# Substitutions in a nanobody against an Enorma HPr protein

A glutamate stood out on one helical face of the target, an HPr family phosphocarrier protein from Enorma, as a charged side chain among leucines, alanines and aromatic residues.

Target sequence: MGTDGSCFATVTVRLPDGLHVALAYELAALIKTFDAKVSMRSWRREQAIRNGNDLLKLALRDGDSVDVSCSGSDAQALLDAVKGFLSGS

Starting nanobody: EVQLVESGGGLVQAGESLRLSCAASGSISGYILIGWYRQPPGKQREGVAAILSRGLSYYAESVKGRFAISKANAKNTVYLQMNSLRPEDTAVYYCKVDEMFGEYWGQGTQVTVSS

Predicted structure:
Amino acid sequence: MGTDGSCFATVTVRLPDGLHVALAYELAALIKTFDAKVSMRSWRREQAIRNGNDLLKLALRDGDSVDVSCSGSDAQALLDAVKGFLSGS
Amino acid sequence: EVQLVESGGGLVQAGESLRLSCAASGSISGYILIGWYRQPPGKQREGVAAILSRGLSYYAESVKGRFAISKANAKNTVYLQMNSLRPEDTAVYYCKVDEMFGEYWGQGTQVTVSS
């Protein structure tokens, strides 16, 4: 029986130089390790995240608030990973 | 070209532990992420654990608290410590290295957990 839930959290970005190119590609590679999908909304922009360029479109900066939604069998694990990545933990 | 070799698989009883190793034959100094994946019988390959170049590690929900990924930089080797193994952990385990413009996979090592 697979997990099919979705989950959601709001995260405050704690990345001193923001989600710049290198970190965006790192986060994208991390996302690919989970059997789950993620979308993020910062301000008026909402983006399904398939690659690092999708993350760059959000232009996340230190202190930004971002809504993270995950779905799939690994949704909670992915949500936890994205929260940890963005909050600097 | 980087070659990855997994080792440490085998047959164990439920509740036992195994430690998998993934040794790289070439430099992986530019990696973004090193991860472990597994393919259970009759299922698609799924992610298990990952370690970022910054040293942070992440786990699939099904293995949190039981598995630990670590990296020995001096040895070009990544480990997966698997504790409290269960029959559902039975799979071929693969390591993967992600770099900016490519990815490399090992050939896999079989882990079989009997009850």
């Amino acid at each position: 029986m697979g997990t099919d839930g979705s989950c959601f959290a709001t995260v405050t970005v704690r990345l001193p130089d923001g989600l710049h190119v290198a970190l965006a590609y790192e986060l994208a590679a991390l996302i690919k390790t989970f059997d789950a999908k993620v979308s993020m909304r910062s301000w008026r922009r909402e983006q399904a995240i398939r690659n690092g360029n999708d993350l760059l479109k959000l232009a996340l900066r230190d202190g930004d608030s971002v809504d993270v939604s995950c779905s799939g069998s690994d949704a909670q694990a992915l949500l936890d990973a994205v929260k940890g990545f963005l909050s600097g933990s | 070209e980087v070659q990855l070799v997994e080792s440490g698989g085998g047959l164990v009883q439920a509740g036992e532990s195994l430690r998998l190793s993934c040794a790289a034959s070439g430099s992986i100094s530019g990696y973004i992420l090193i991860g472990w994946y597994r393919q259970p019988p009759g299922k698609q390959r799924e992610g298990v654990a990952a370690i970022l170049s910054r040293g942070l590690s992440y786990y699939a929900e099904s293995v949190k608290g039981r598995f630990a990924i670590s990296k020995a930089n001096a040895k070009n080797t990544v480990y997966l410590q698997m504790n409290s193994l269960r029959p559902e952990d039975t799979a071929v385990y693969y390591c993967k290295v992600d770099e900016m413009f490519g990815e490399y996979w090992g050939q896999g090592t079989q882990v079989t957990v009997s009850s």

All structures and changes in binding were computed, and none was measured. Each step modified the best design so far, called the reference. Residues are numbered sequentially along each chain, without an antibody numbering scheme.

## Step 1: I32M and Y58K

The I32M and Y58K variant, set against the starting design, was a weaker predicted binder. It put a flexible methionine in CDR1 and replaced a CDR2 ring with a positive charge. Neither design could be placed reliably on the target, so contacts did not explain the loss.

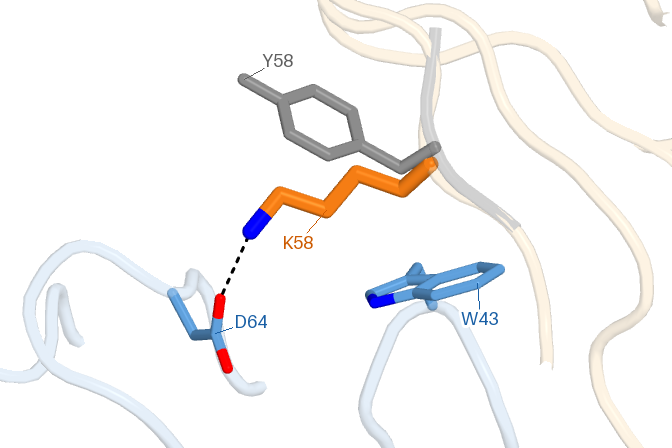
Y58K near target Trp43 and Asp64, with the old binder laid onto the new pose, the old side chain gray, the new one orange and target residues blue. Only one of the repeated predictions is pictured each time, with dashes for its possible hydrogen bonds; the text follows the consensus of the predictions, so the two can differ.

## Step 2: Y58R

The computed verdict on Y58R was detrimental. A positive side chain again replaced binder Tyr58, this time alone. That suggested the tyrosine was worth keeping, although there was still no dependable complex to show why.

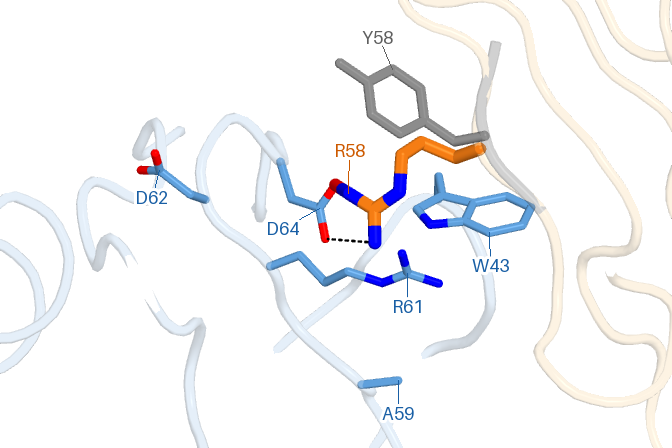
Y58R near target Trp43, Arg61, Asp62 and Asp64, with the old binder laid onto the new pose.

## Step 3: S53F, R54Y and L56Y

Modeling suggested that S53F, R54Y and L56Y together loosened binding. Loading CDR2 with aromatic rings offered more surface to bury, but the binder's placement stayed uncertain. The starting design remained the reference.

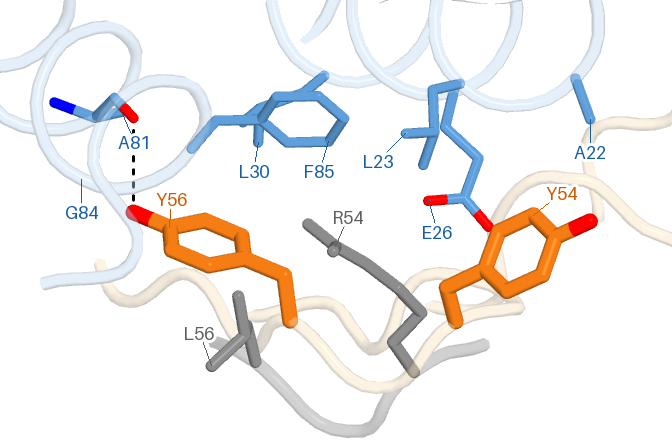
R54Y and L56Y with target residues including Leu23, Glu26, Leu30 and Phe85.

## Step 4: L52R

With L52R, predicted binding moved sharply upward, and the variant became the reference. The binder now had a well-defined position, in which Arg52 of CDR2 formed a salt bridge with target Glu26, lay against Phe85 and hydrogen-bonded to the backbone of Ser89.

Arginine probably suited this mixed surface because its aliphatic stem can rest on a ring while its charged tip donates hydrogen bonds. Leucine could offer only the nonpolar part.

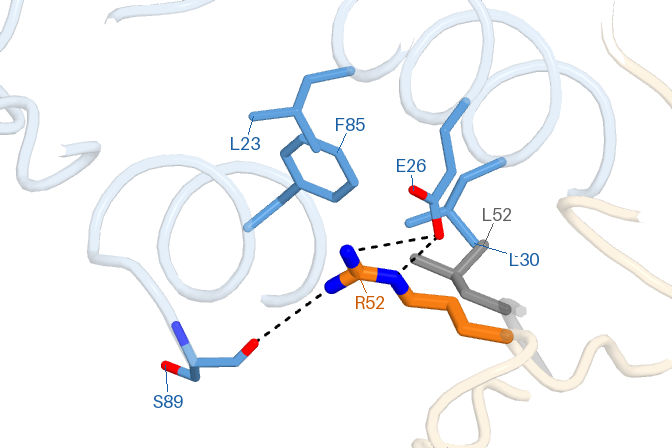
L52R with target Leu23, Glu26, Leu30, Phe85 and Ser89.

## Step 5: L33A, D98E and F101D

The L33A, D98E and F101D variant was a far weaker predicted binder than the reference. Binder Leu33 had rested against target Ala29 and Leu30, while in CDR3 Asp98 had met Ala29 and Phe101 had grazed Tyr25. The variant had no reliable placement. Shortening Leu33 plausibly removed useful hydrophobic contact, but the three effects could not be separated.

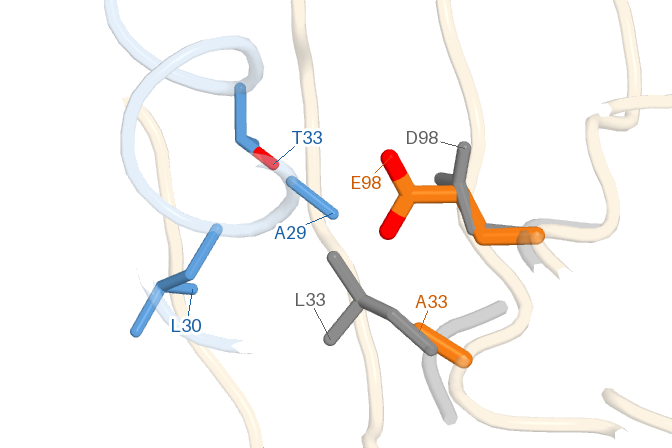
L33A and D98E laid onto the earlier design's pose, beside target Ala29, Leu30 and Thr33.

## Step 6: Y58F

Y58F was judged strongly detrimental to predicted binding. Binder Tyr58 had sat against target Leu30 and Ala81, and removing just its hydroxyl left the complex uncertain. Phenylalanine should be able to make similar nonpolar contacts, so the contacts did not account for so large a loss.

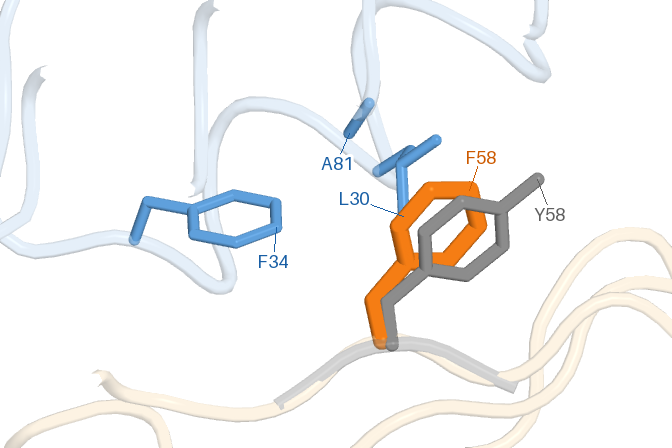
Y58F laid onto the earlier design's pose, beside target Leu30, Phe34 and Ala81.

## Step 7: L33N

The model suggested that L33N greatly loosened binding. Binder Leu33 had covered target Ala29 and Leu30, and with asparagine there no convincing complex emerged. The two side chains are similar in size, so the likely cost was setting a polar amide against side chains that cannot hydrogen-bond to it.

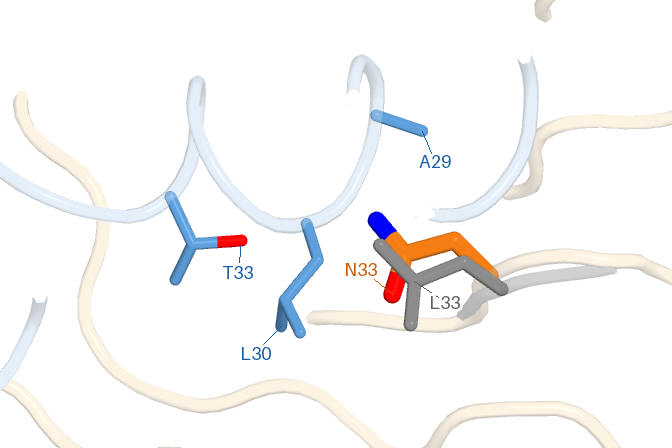
L33N laid onto the earlier design's pose, beside target Ala29, Leu30 and Thr33.

## Step 8: I32L and G102N

For I32L with G102N, the direction of predicted binding was upward, and both were carried forward. Binder Ile32 had touched target Glu26, whereas Leu32 reached Tyr25 as well. Position 102 in CDR3 made no lasting target contact before or after, and binder Arg52 lost its hydrogen bond to Ser89.

Moving the side-chain branch farther from the backbone may have improved the fit of CDR1, though neither substitution was tested alone.

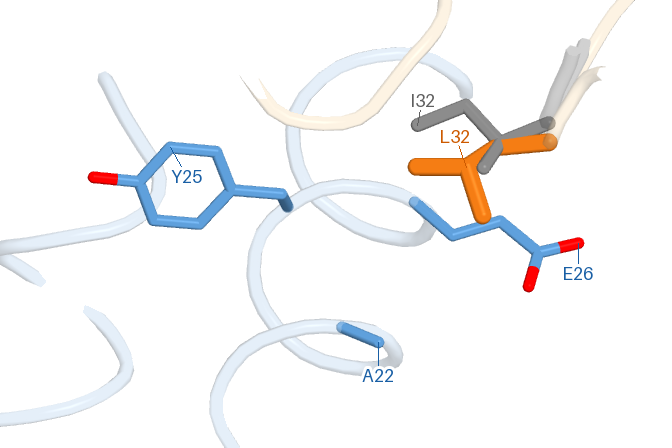
I32L with target Ala22, Tyr25 and Glu26.

## Step 9: L32I, A50I and L56M

Set against the new reference, the L32I, A50I and L56M variant was a much weaker predicted binder. Binder Leu32 had contacted target Tyr25 and Glu26, Ala50 had met Thr33, and Leu56 had met Ser89. The variant could not be positioned with confidence. Since Ile32 had been compatible with a defined complex earlier, suspicion fell more on CDR2, perhaps on crowding at position 50.

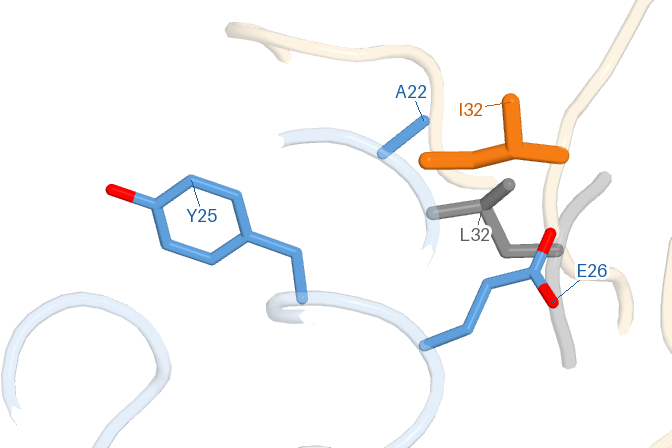
L32I with target Ala22, Tyr25 and Glu26.

## Step 10: I34V, S57A and F101D

The computed verdict on I34V, S57A and F101D was beneficial, and all three entered the reference. Binder positions 34 and 57 had no persistent target contact in either form, and Asp101 lay against target Tyr25 as Phe101 had. The contacts at these positions did not explain the gain, which may have come from altered loop shape. The result did make F101D a less likely sole cause of the loss in step 5.

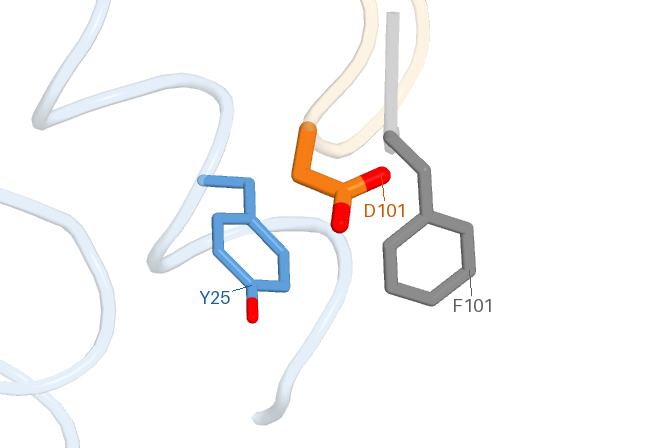
F101D beside target Tyr25.

## Step 11: R52Y and Y58M

Modeling indicated that R52Y with Y58M loosened binding severely. In the reference, binder Arg52 paired with target Glu26, lay on Phe85 and once more hydrogen-bonded to the Ser89 backbone, while Tyr58 nestled against Leu30, Phe34 and Ala81. The variant had no trustworthy placement. It gave up both the positive charge at 52 and the ring at 58, and either loss might have been enough.

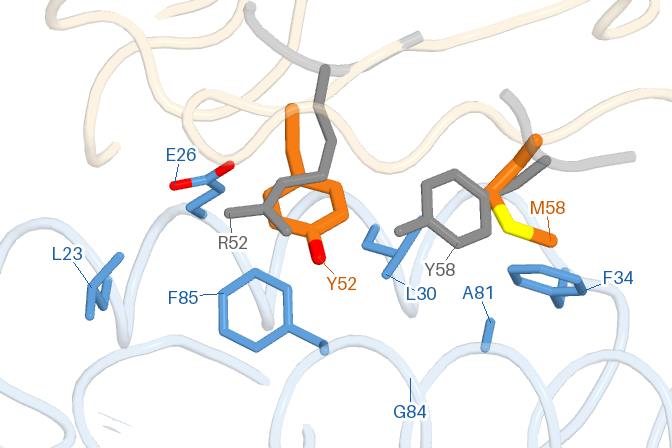
R52Y and Y58M with target residues including Glu26, Leu30, Phe34, Ala81 and Phe85.

## Step 12: A50Q and D101L

With A50Q and D101L, predicted binding went steeply downward. Binder Ala50 had only brushed target Leu30 and Thr33, and Asp101 had rested on Tyr25, but the variant's complex was poorly defined. Position 101 had already accommodated a hydrophobic phenylalanine, so limited room at position 50 seemed the likelier cause. That agreed with step 9, although neither step isolated it.

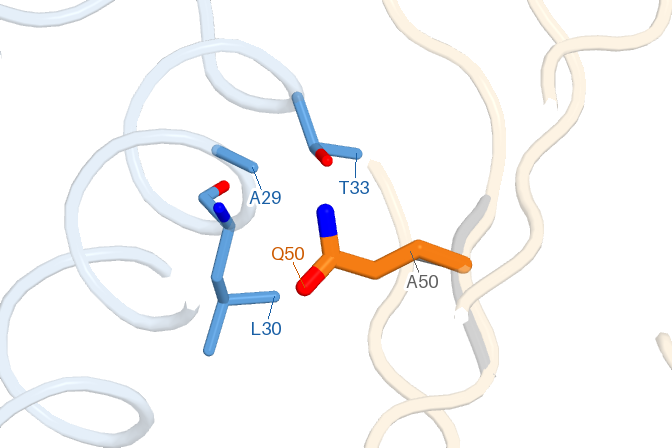
A50Q laid onto the earlier design's pose, beside target Ala29, Leu30 and Thr33.

## Step 13: R52L and L56K

The R52L and L56K variant was predicted to be a far weaker binder than the reference. Binder Leu52 still touched target Glu26 and Phe85 but lacked arginine's salt bridge and its hydrogen bond to Ser89. Lys56 kept the Ser89 contact of Leu56 and added a hydrogen bond to that backbone.

Elsewhere, binder Leu32 gained contact with target Tyr25, and binder Tyr37 with Thr33. Binder Glu61 stopped resting against target Asp74, and binder Lys96 came near the like-charged target Lys32. The added contacts apparently could not offset these drawbacks and the missing salt bridge.

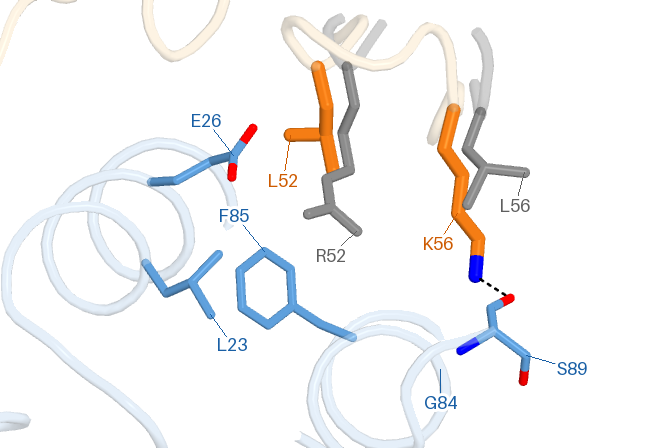
R52L and L56K with target Leu23, Glu26, Gly84, Phe85 and Ser89.

## Step 14: L32Y, R54N and Y58R

The prediction for L32Y, R54N and Y58R was heavily detrimental. Binder Tyr32 only skimmed target Glu26, where Leu32 had made fuller contact. Asn54 scarcely reached target Ser89, whose backbone Arg54 had hydrogen-bonded. Arg58 kept target Phe34 but lost Leu30 and Ala81.

The binder also shifted, bringing its Tyr31 against target His20, Ala22 and Leu23 and taking its framework Glu61 away from Asp74 and Ala77. A charged residue probably fitted the nonpolar patch poorly, though all three substitutions may have contributed.

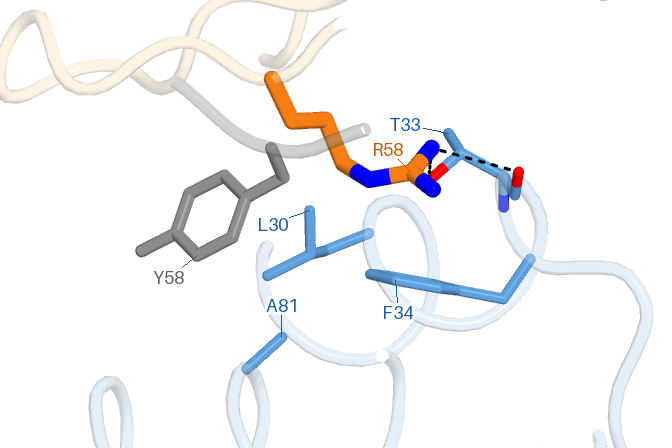
Y58R with target Leu30, Thr33, Phe34 and Ala81.

## Step 15: R52L and D98E

The model suggested that R52L with D98E greatly loosened binding. Binder Arg52 had engaged target Glu26, Phe85 and Ser89, and Asp98 had touched Ala29. No reliable complex remained. Losing the salt bridge was a plausible cause, but the longer acid at 98, also present in step 5, could have added to it.

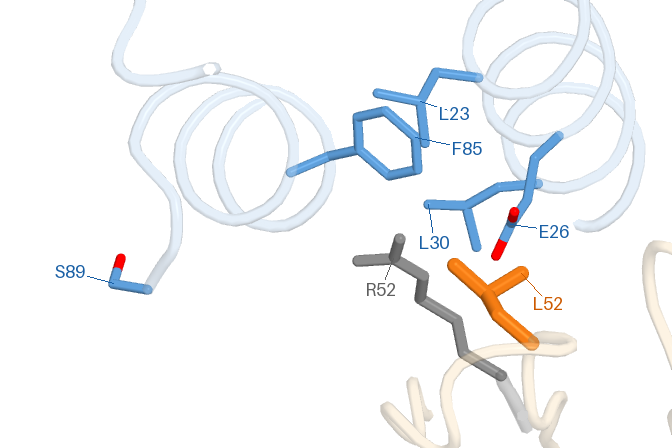
R52L with target Leu23, Glu26, Leu30, Phe85 and Ser89.

## Step 16: R52Y and D98Y

For R52Y with D98Y, predicted binding turned sharply downward, and the reference stood. The variant's position on the target was uncertain. Tyrosine at binder position 52 could not reproduce the ion pair with target Glu26, and a ring at 98 may have been too bulky where aspartate had met Ala29.

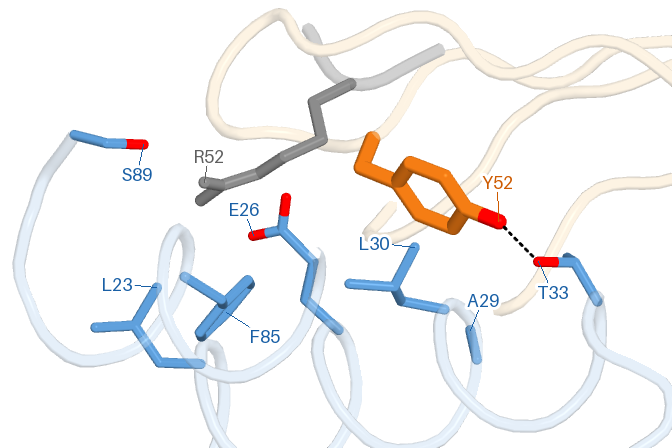
R52Y with target residues including Glu26, Ala29, Leu30, Phe85 and Ser89.

## The design with I32L, I34V, L52R, S57A, F101D and G102N

The best design overall came from step 10. Its predicted binding was far better than that of the start, and its interface was modeled with confidence.

Final nanobody: EVQLVESGGGLVQAGESLRLSCAASGSISGYLLVGWYRQPPGKQREGVAAIRSRGLAYYAESVKGRFAISKANAKNTVYLQMNSLRPEDTAVYYCKVDEMDNEYWGQGTQVTVSS

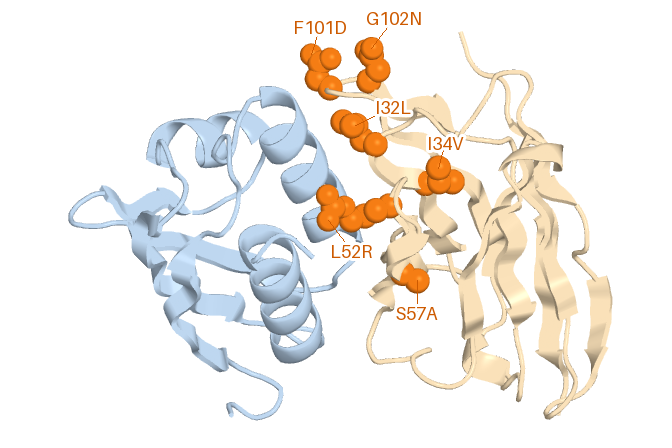
The whole final complex, with the target pale blue, the binder pale orange and side chains that differ from the start as orange spheres.

## What the predictions favored

Above all, the predictions favored arginine at binder position 52, pairing with target Glu26 while contacting Phe85 and the Ser89 backbone. It was the only gain traced to a single substitution, and every variant that removed it fared far worse. Single substitutions also supported tyrosine at 58, against target Leu30, Phe34 and Ala81, and hydrophobic leucine at 33, against Ala29 and Leu30.

The evidence for the surrounding positions was less direct. Binder Leu32 met target Glu26, Arg54 and Leu56 held Ser89, and framework Glu61 reached Asp74 and Ala77. In CDR3, Asp98 touched target Ala29, Met100 covered Ala22 and Tyr25, and position 101 contacted Tyr25 as either phenylalanine or aspartate.

The predictions argued against leucine or tyrosine at binder position 52, a polar residue at 33, and replacing Tyr58, even with phenylalanine. Enlarging Ala50 or Asp98 also looked unfavorable, though those substitutions were only tried alongside others.